The target was a cytidine deaminase from Gammaproteobacteria.

Target sequence: MSANTTNNDINWQQLHKKAEQACEHAYAPYSHFKVGAALVSDDDQVFTGCNVENASYGLTVCAERNCIATAVGQGIRHIKALVVFTAQKQLTSPCGACRQVIAEFMQPNAHISLVNHLGESKKWRVSDLLPDAFTPQSLKNASYSSPSTAQEKGQS

Starting binder: SSEEDLEEVVNMLIYMIYHHQGNIDQAVQFLREFIEENDDNEDLKLLMKIIQKRMKKKGLPPQLVEDLQYFYDMVKEALEARQ

Every structure and outcome here was predicted by computation, and none was measured in an assay.

The first trial made p.Ile14Ala, p.Ile17Val and p.Tyr18Ile in the binder's first helix. Ile14 had touched the target's Tyr30 and Ser31, and Ile17 its Tyr57. Tyr18 had lain against target Tyr30, Glu53, Tyr57 and Thr60, hydrogen-bonding to the Asn54 backbone. Predicted affinity was higher, and this design became the template for further mutations. Val17 still met Tyr57, while Ala14 kept only Ser31. Ile18 gave up the hydrogen bond but added Ser31, so smaller side chains may together have seated the helix better.

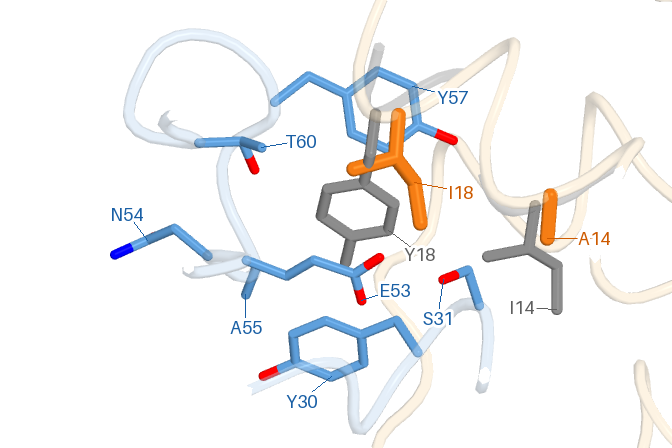
Mutations p.Tyr18Ile and p.Ile14Ala are shown near Tyr30, Ser31, Glu53 and Tyr57, with old side chains gray, new ones orange and target residues blue. In every panel, a dashed line is a polar contact in that particular model; some don't hold up in repeat predictions, and the text doesn't count them.

The second trial introduced p.Gln21Gly and p.Lys57Glu at loop residues that had grazed the target's Tyr57 and His32, respectively. The calculation favored the pair, and both entered the template. Glu57 hydrogen-bonded to His32, and binder Leu60 came against target Tyr30. A carboxylate suits a histidine donor, though the glycine may also have contributed.

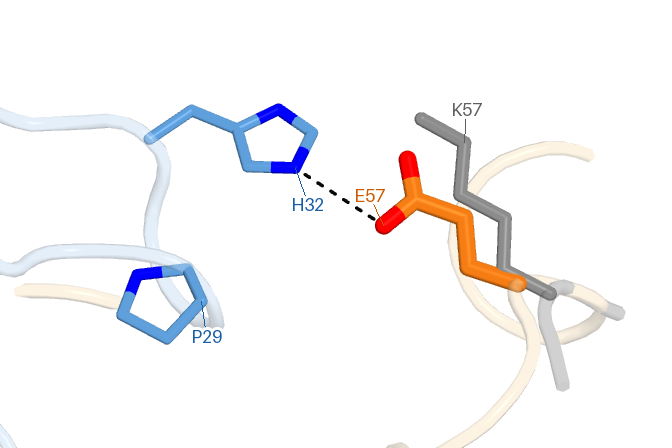
Mutation p.Lys57Glu is shown beside target Pro29 and His32, with the old binder laid onto the new pose.

The third trial combined p.Glu57Lys with p.Asp67Glu in the fourth helix. The old residues had hydrogen-bonded to the target's His32 and Tyr57, respectively. The pair was predicted to be harmless, and the template stayed. Lys57 touched His32 without the bond, while Glu67 kept its bond and also leaned on Tyr57. Either the changes offset each other or neither mattered much.

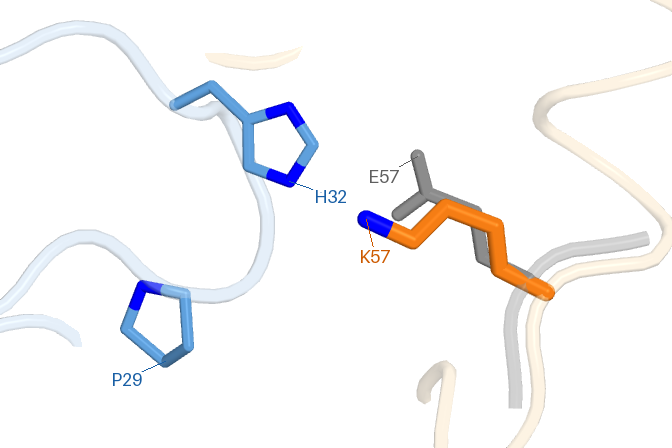
Mutation p.Glu57Lys is shown beside target Pro29 and His32.

The fourth trial made p.Arg54Thr, p.Pro61Leu and p.Leu64Phe. Arg54, in the third helix, had bonded to the target's Ser31 backbone and rested on His32. Pro61 had touched target Tyr30 and Ala55, and Leu64 had touched Tyr30 while its backbone bonded to Tyr57. By the model, this design was far less likely to bind. Leu61 added contact with Tyr57, but Thr54 lost its hold on the target and Phe64 merely brushed Tyr57. Threonine was probably too short, and phenylalanine perhaps too bulky.

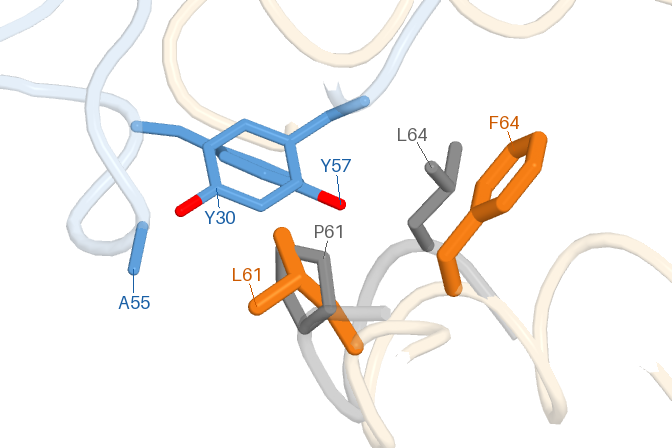
Mutations p.Pro61Leu and p.Leu64Phe are shown with target Tyr30, Ala55 and Tyr57.

The fifth trial brought p.Asp5Glu, p.Ile18Asp, p.Glu37Gln and p.Gln63Met. Asp5 had formed a salt bridge with target Lys89, Ile18 had nestled between Tyr30 and Glu53, Gln63 had touched Tyr57, and Glu37 had no steady partner. Predicted affinity was much lower. Met63 kept its contact, but Glu5 lost the salt bridge. Asp18 bonded to target Thr60 yet left Tyr30 and Ser31 and put a negative charge beside Glu53, a likely source of repulsion.

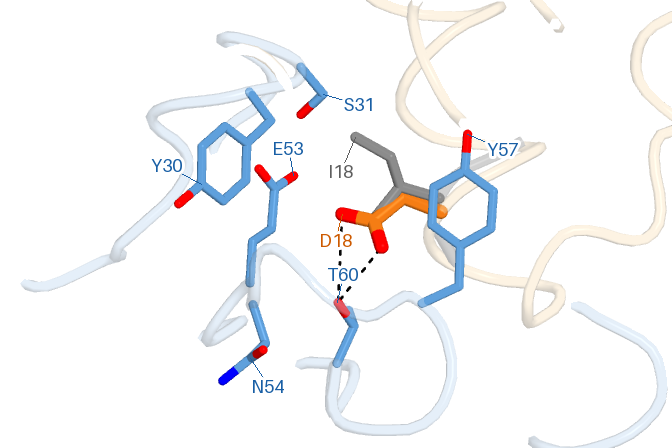
Mutation p.Ile18Asp is shown among target Tyr30, Ser31, Glu53, Tyr57 and Thr60.

The sixth trial paired p.Tyr15Phe with p.Glu33Lys. Tyr15 had rested on the target's Phe33 and Val35, while Glu33 made no lasting contact. Predicted affinity was about the same, and neither mutation was kept. Phe15 held both contacts, suggesting that the ring mattered more than its hydroxyl.

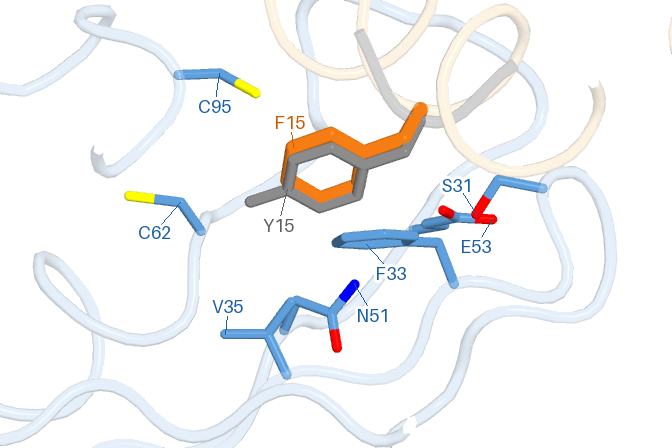
Mutation p.Tyr15Phe is shown near target Phe33 and Val35.

The seventh trial tested p.Ile18Leu, p.Glu36Gln, p.Glu57Leu and p.Asp67Gln. Ile18 had spanned the target's Tyr30, Ser31, Glu53, Tyr57 and Thr60. Glu57 and Asp67 had bonded to target His32 and Tyr57, and Glu36 had no steady partner. The set was expected to reduce affinity. Gln67 preserved its bond, but Leu57 could not, and Leu18 lost Glu53 and Thr60. Leucine's different branching may have fitted less well at position 18.

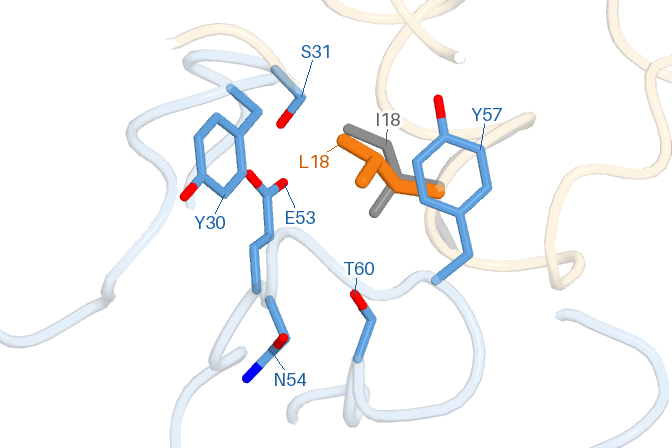
Mutation p.Ile18Leu is shown among target Tyr30, Ser31, Glu53, Tyr57 and Thr60.

The eighth trial made p.Asn11Thr and p.Pro61Arg. Asn11 had touched target His32 and Phe33 and bonded to Gln88, while Pro61 had sat against Tyr30 and Ala55. The calculation strongly disfavored the pair. Thr11 lost the bond, Arg61 lost Tyr30, and binder Asp5 lost its salt bridge. The damage may have come from losing the amide, the compact proline ring, or both.

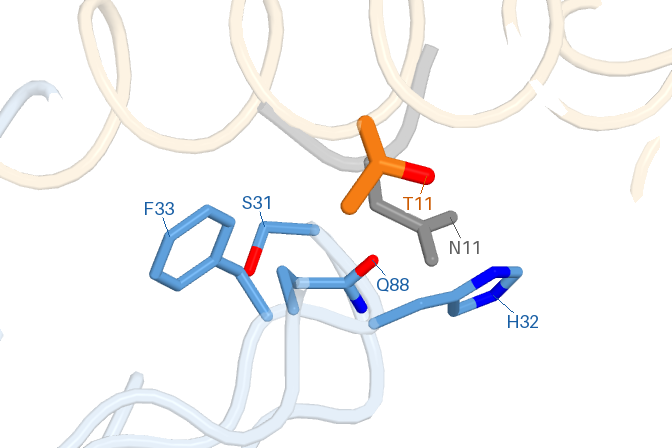
Mutation p.Asn11Thr is shown with target Ser31, His32, Phe33 and Gln88.

The ninth trial combined p.Glu36Asp, p.Arg54Ala and p.Glu57Lys. Glu36 had no steady partner, Arg54 had engaged the target's Ser31 and His32, and Glu57 had bonded to His32. These were predicted to be very harmful. Lys57 kept a bond this time, but Ala54 made no stable contact, and binder Asn11 left His32 and Phe33, as it had with Thr54. Since Lys57 had been tolerated earlier, losing the arginine was the likeliest cause.

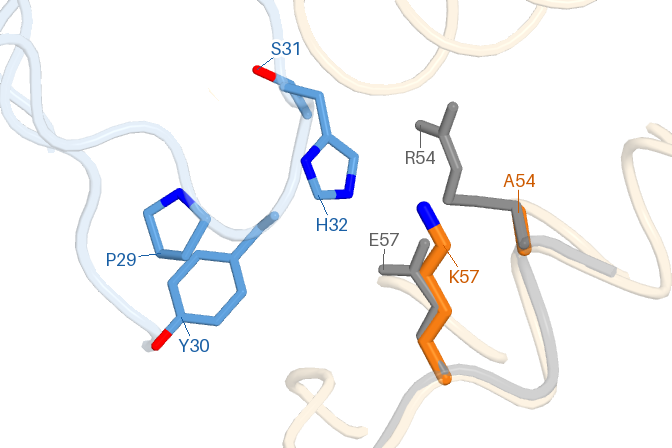
Mutations p.Arg54Ala and p.Glu57Lys are shown beside target Pro29, Tyr30, Ser31 and His32.

The tenth trial introduced p.Glu8Asn, p.Ile18Val and p.Glu36Asp. Glu8 had touched and bonded to target Gln88 and bonded to the Lys89 backbone. Ile18 had reached from target Tyr30 to Thr60, and Glu36 had no regular contact. The model made binding less likely. Asn8 lost Lys89, and Val18 lost Tyr30 and Ser31. Each was a carbon shorter, probably too short to reach.

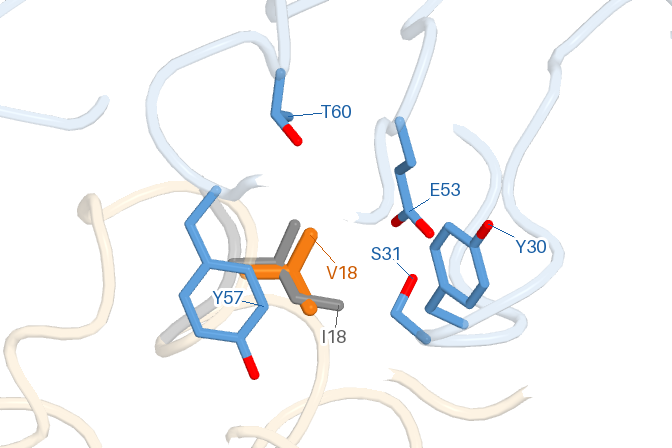
Mutation p.Ile18Val is shown among target Tyr30, Ser31, Glu53, Tyr57 and Thr60.

The eleventh trial made p.Glu4Lys, p.Met16Leu, p.Glu42Gly and p.Asp67Glu. Only Asp67 had held a steady contact, its hydrogen bond to target Tyr57. The set was expected to enhance affinity, and all of it entered the template. Glu67 kept the bond and also lay against the tyrosine, while the others still had no steady partners. Because Glu67 had brought no net gain alongside Lys57, the contacts did not fully explain this result.

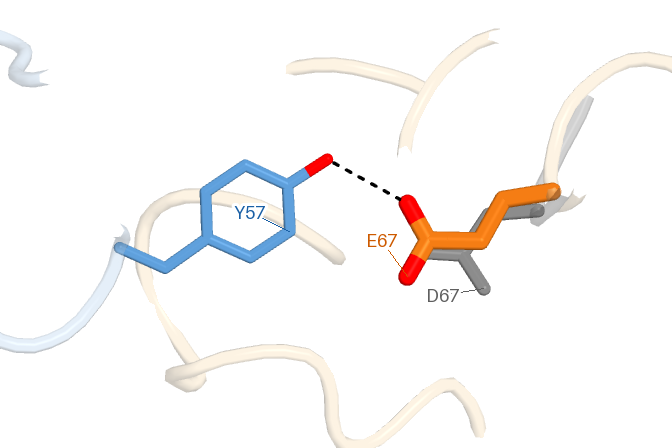
Mutation p.Asp67Glu is shown beside target Tyr57.

The twelfth trial tested p.Glu8His, p.Ile18Val, p.Leu64Ala and p.Glu67Leu. Glu8 had held the target's Gln88 and Lys89, Ile18 and Leu64 had both touched its Tyr30, and Leu64 and Glu67 had bonded to its Tyr57. Predicted affinity was lower. His8 lost Lys89, Val18 again missed Tyr30 and Ser31, and Ala64 and Leu67 only skimmed Tyr57. A looser grip on the target's tyrosines was a plausible reason.

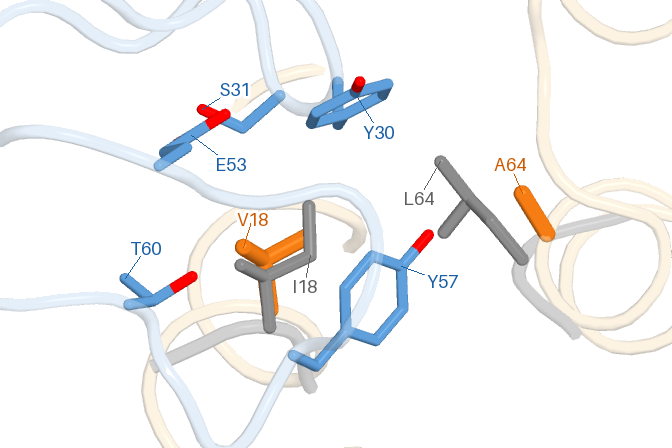
Mutations p.Ile18Val and p.Leu64Ala are shown with target Tyr30, Ser31, Glu53, Tyr57 and Thr60.

The thirteenth trial brought p.Glu8Ile, p.Tyr15His and p.Leu64Ile. Glu8 had bonded to target Gln88 and Lys89, Tyr15 had covered Phe33, Val35 and now Thr92, and Leu64 had met Tyr30 and Tyr57. This design was much less likely to bind, by the model. Ile8 lost its hydrogen bonds, His15 retained only Phe33, and Ile64 left Tyr30. Histidine's smaller, more polar ring probably suited that largely nonpolar patch poorly, though any of these losses could have counted.

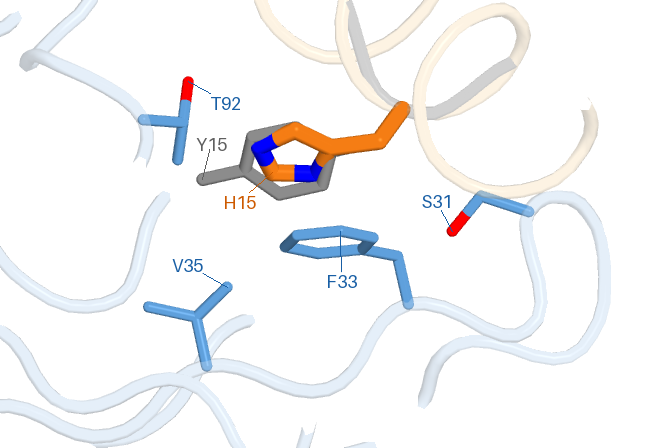
Mutation p.Tyr15His is shown with target Phe33, Val35 and Thr92, with the old binder laid onto the new pose.

The fourteenth trial made p.Glu8Lys, p.Tyr15Leu, p.Phe30Leu and p.Leu60Tyr. Glu8 had engaged target Gln88 and Lys89, and Tyr15 the patch around Phe33. The binder's Phe30 had touched target Gln90, and its Leu60 target Tyr30. The set was expected to reduce affinity sharply. Tyr60 gained a bond to the Tyr30 backbone, but Lys8 lost its bonds, Leu15 kept only Phe33, and Leu30 left Gln90. Leucine apparently lacked the reach of either ring, and Lys8 may have been unwelcome near Lys89.

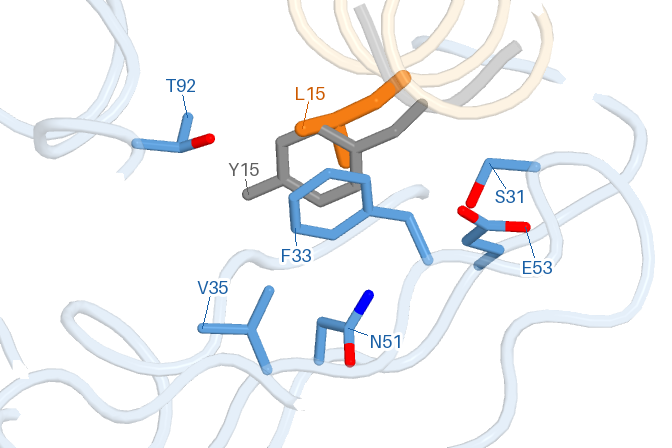
Mutation p.Tyr15Leu is shown with target Phe33, Val35 and Thr92.

The fifteenth trial combined p.Glu8Gln, p.Tyr15Phe, p.Ile18Thr and p.Gln63His. Glu8 had held target Gln88 and Lys89, Tyr15 had covered Phe33, Val35 and Thr92, and Ile18 and Gln63 had both touched Tyr57, with Ile18 extending to Tyr30 and Glu53. The calculation disfavored the combination. Gln8 and Phe15 preserved their contacts, and His63 added a bond to the target's Ala55 backbone. Thr18 retained only Tyr57, making this small, polar residue the main suspect.

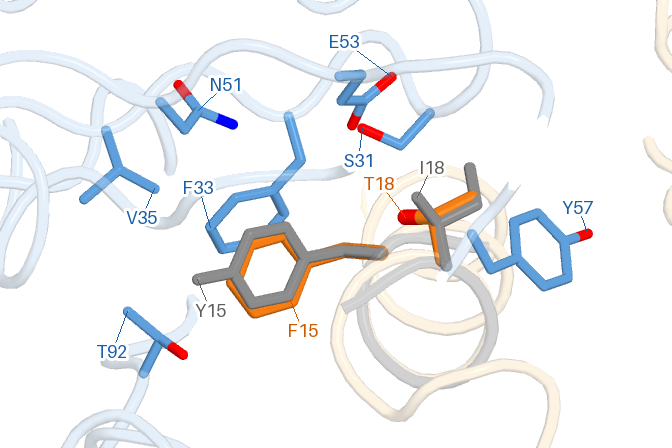
Mutations p.Tyr15Phe and p.Ile18Thr are shown with target Phe33, Val35, Glu53 and Tyr57.

The sixteenth trial introduced p.Gln26Pro, p.Phe30Trp and p.Glu80Lys. Only Phe30, in the second helix, had steadily touched the target, at Gln90. The mutations were predicted to be harmless but were not adopted. Trp30 met the same residue, so the larger ring seemed to add little.

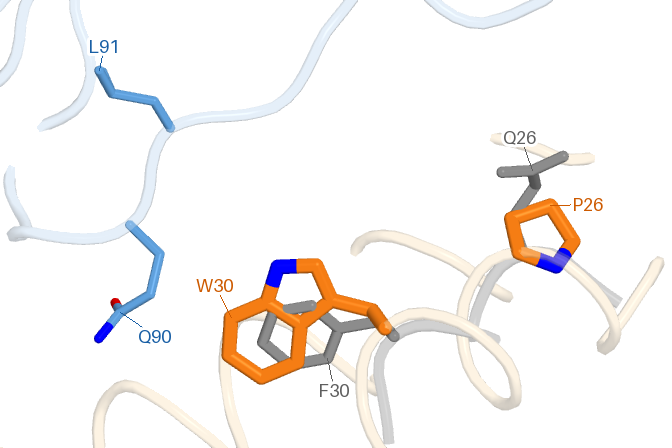
Mutations p.Phe30Trp and p.Gln26Pro are shown with target Gln90 and Leu91.

The best design was the template from the eleventh trial, which also carried the mutations of the first and second. It had a confidently modelled interface and was predicted to be far more likely to bind than the starting binder.

Final binder: SSEKDLEEVVNMLAYLVIHHGGNIDQAVQFLREFIEENDDNGDLKLLMKIIQKRMKEKGLPPQLVEELQYFYDMVKEALEARQ

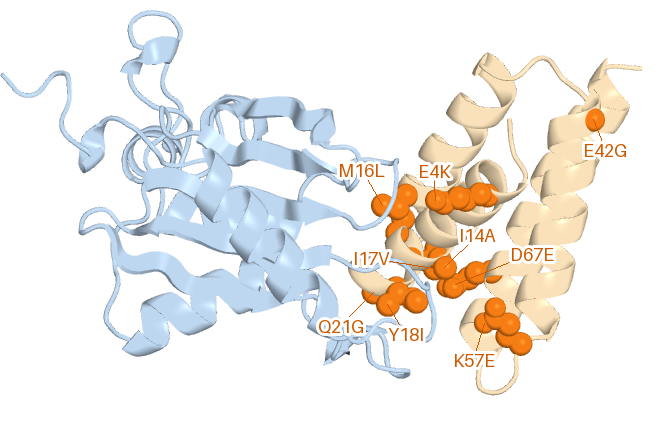
The whole final complex is shown with the target pale blue, the binder pale orange and side chains that differ from the start as orange spheres.

Although every trial changed several residues at once, the predictions pointed to a consistent pattern. They favored isoleucine at binder position 18, spanning the target's Tyr30, Ser31, Glu53, Tyr57 and Thr60, with alanine nearby at 14. They favored tyrosine or phenylalanine at 15, over target Phe33 and Val35, and arginine at 54, reaching Ser31 and His32. Binder Pro61 and Leu64 supplied nonpolar contact with target Tyr30, and Glu67 a hydrogen bond to Tyr57. Polar Asp5, Glu8 and Asn11 held the target's Gln88 and Lys89, while binder positions 57 and 30 appeared to allow some choice.

The predictions disfavored designs with a shorter, differently branched or acidic residue at 18, histidine or leucine at 15, a short side chain at 54, or replacements for Pro61 or Leu64. New hydrogen bonds did not rescue designs that had given up close packing elsewhere.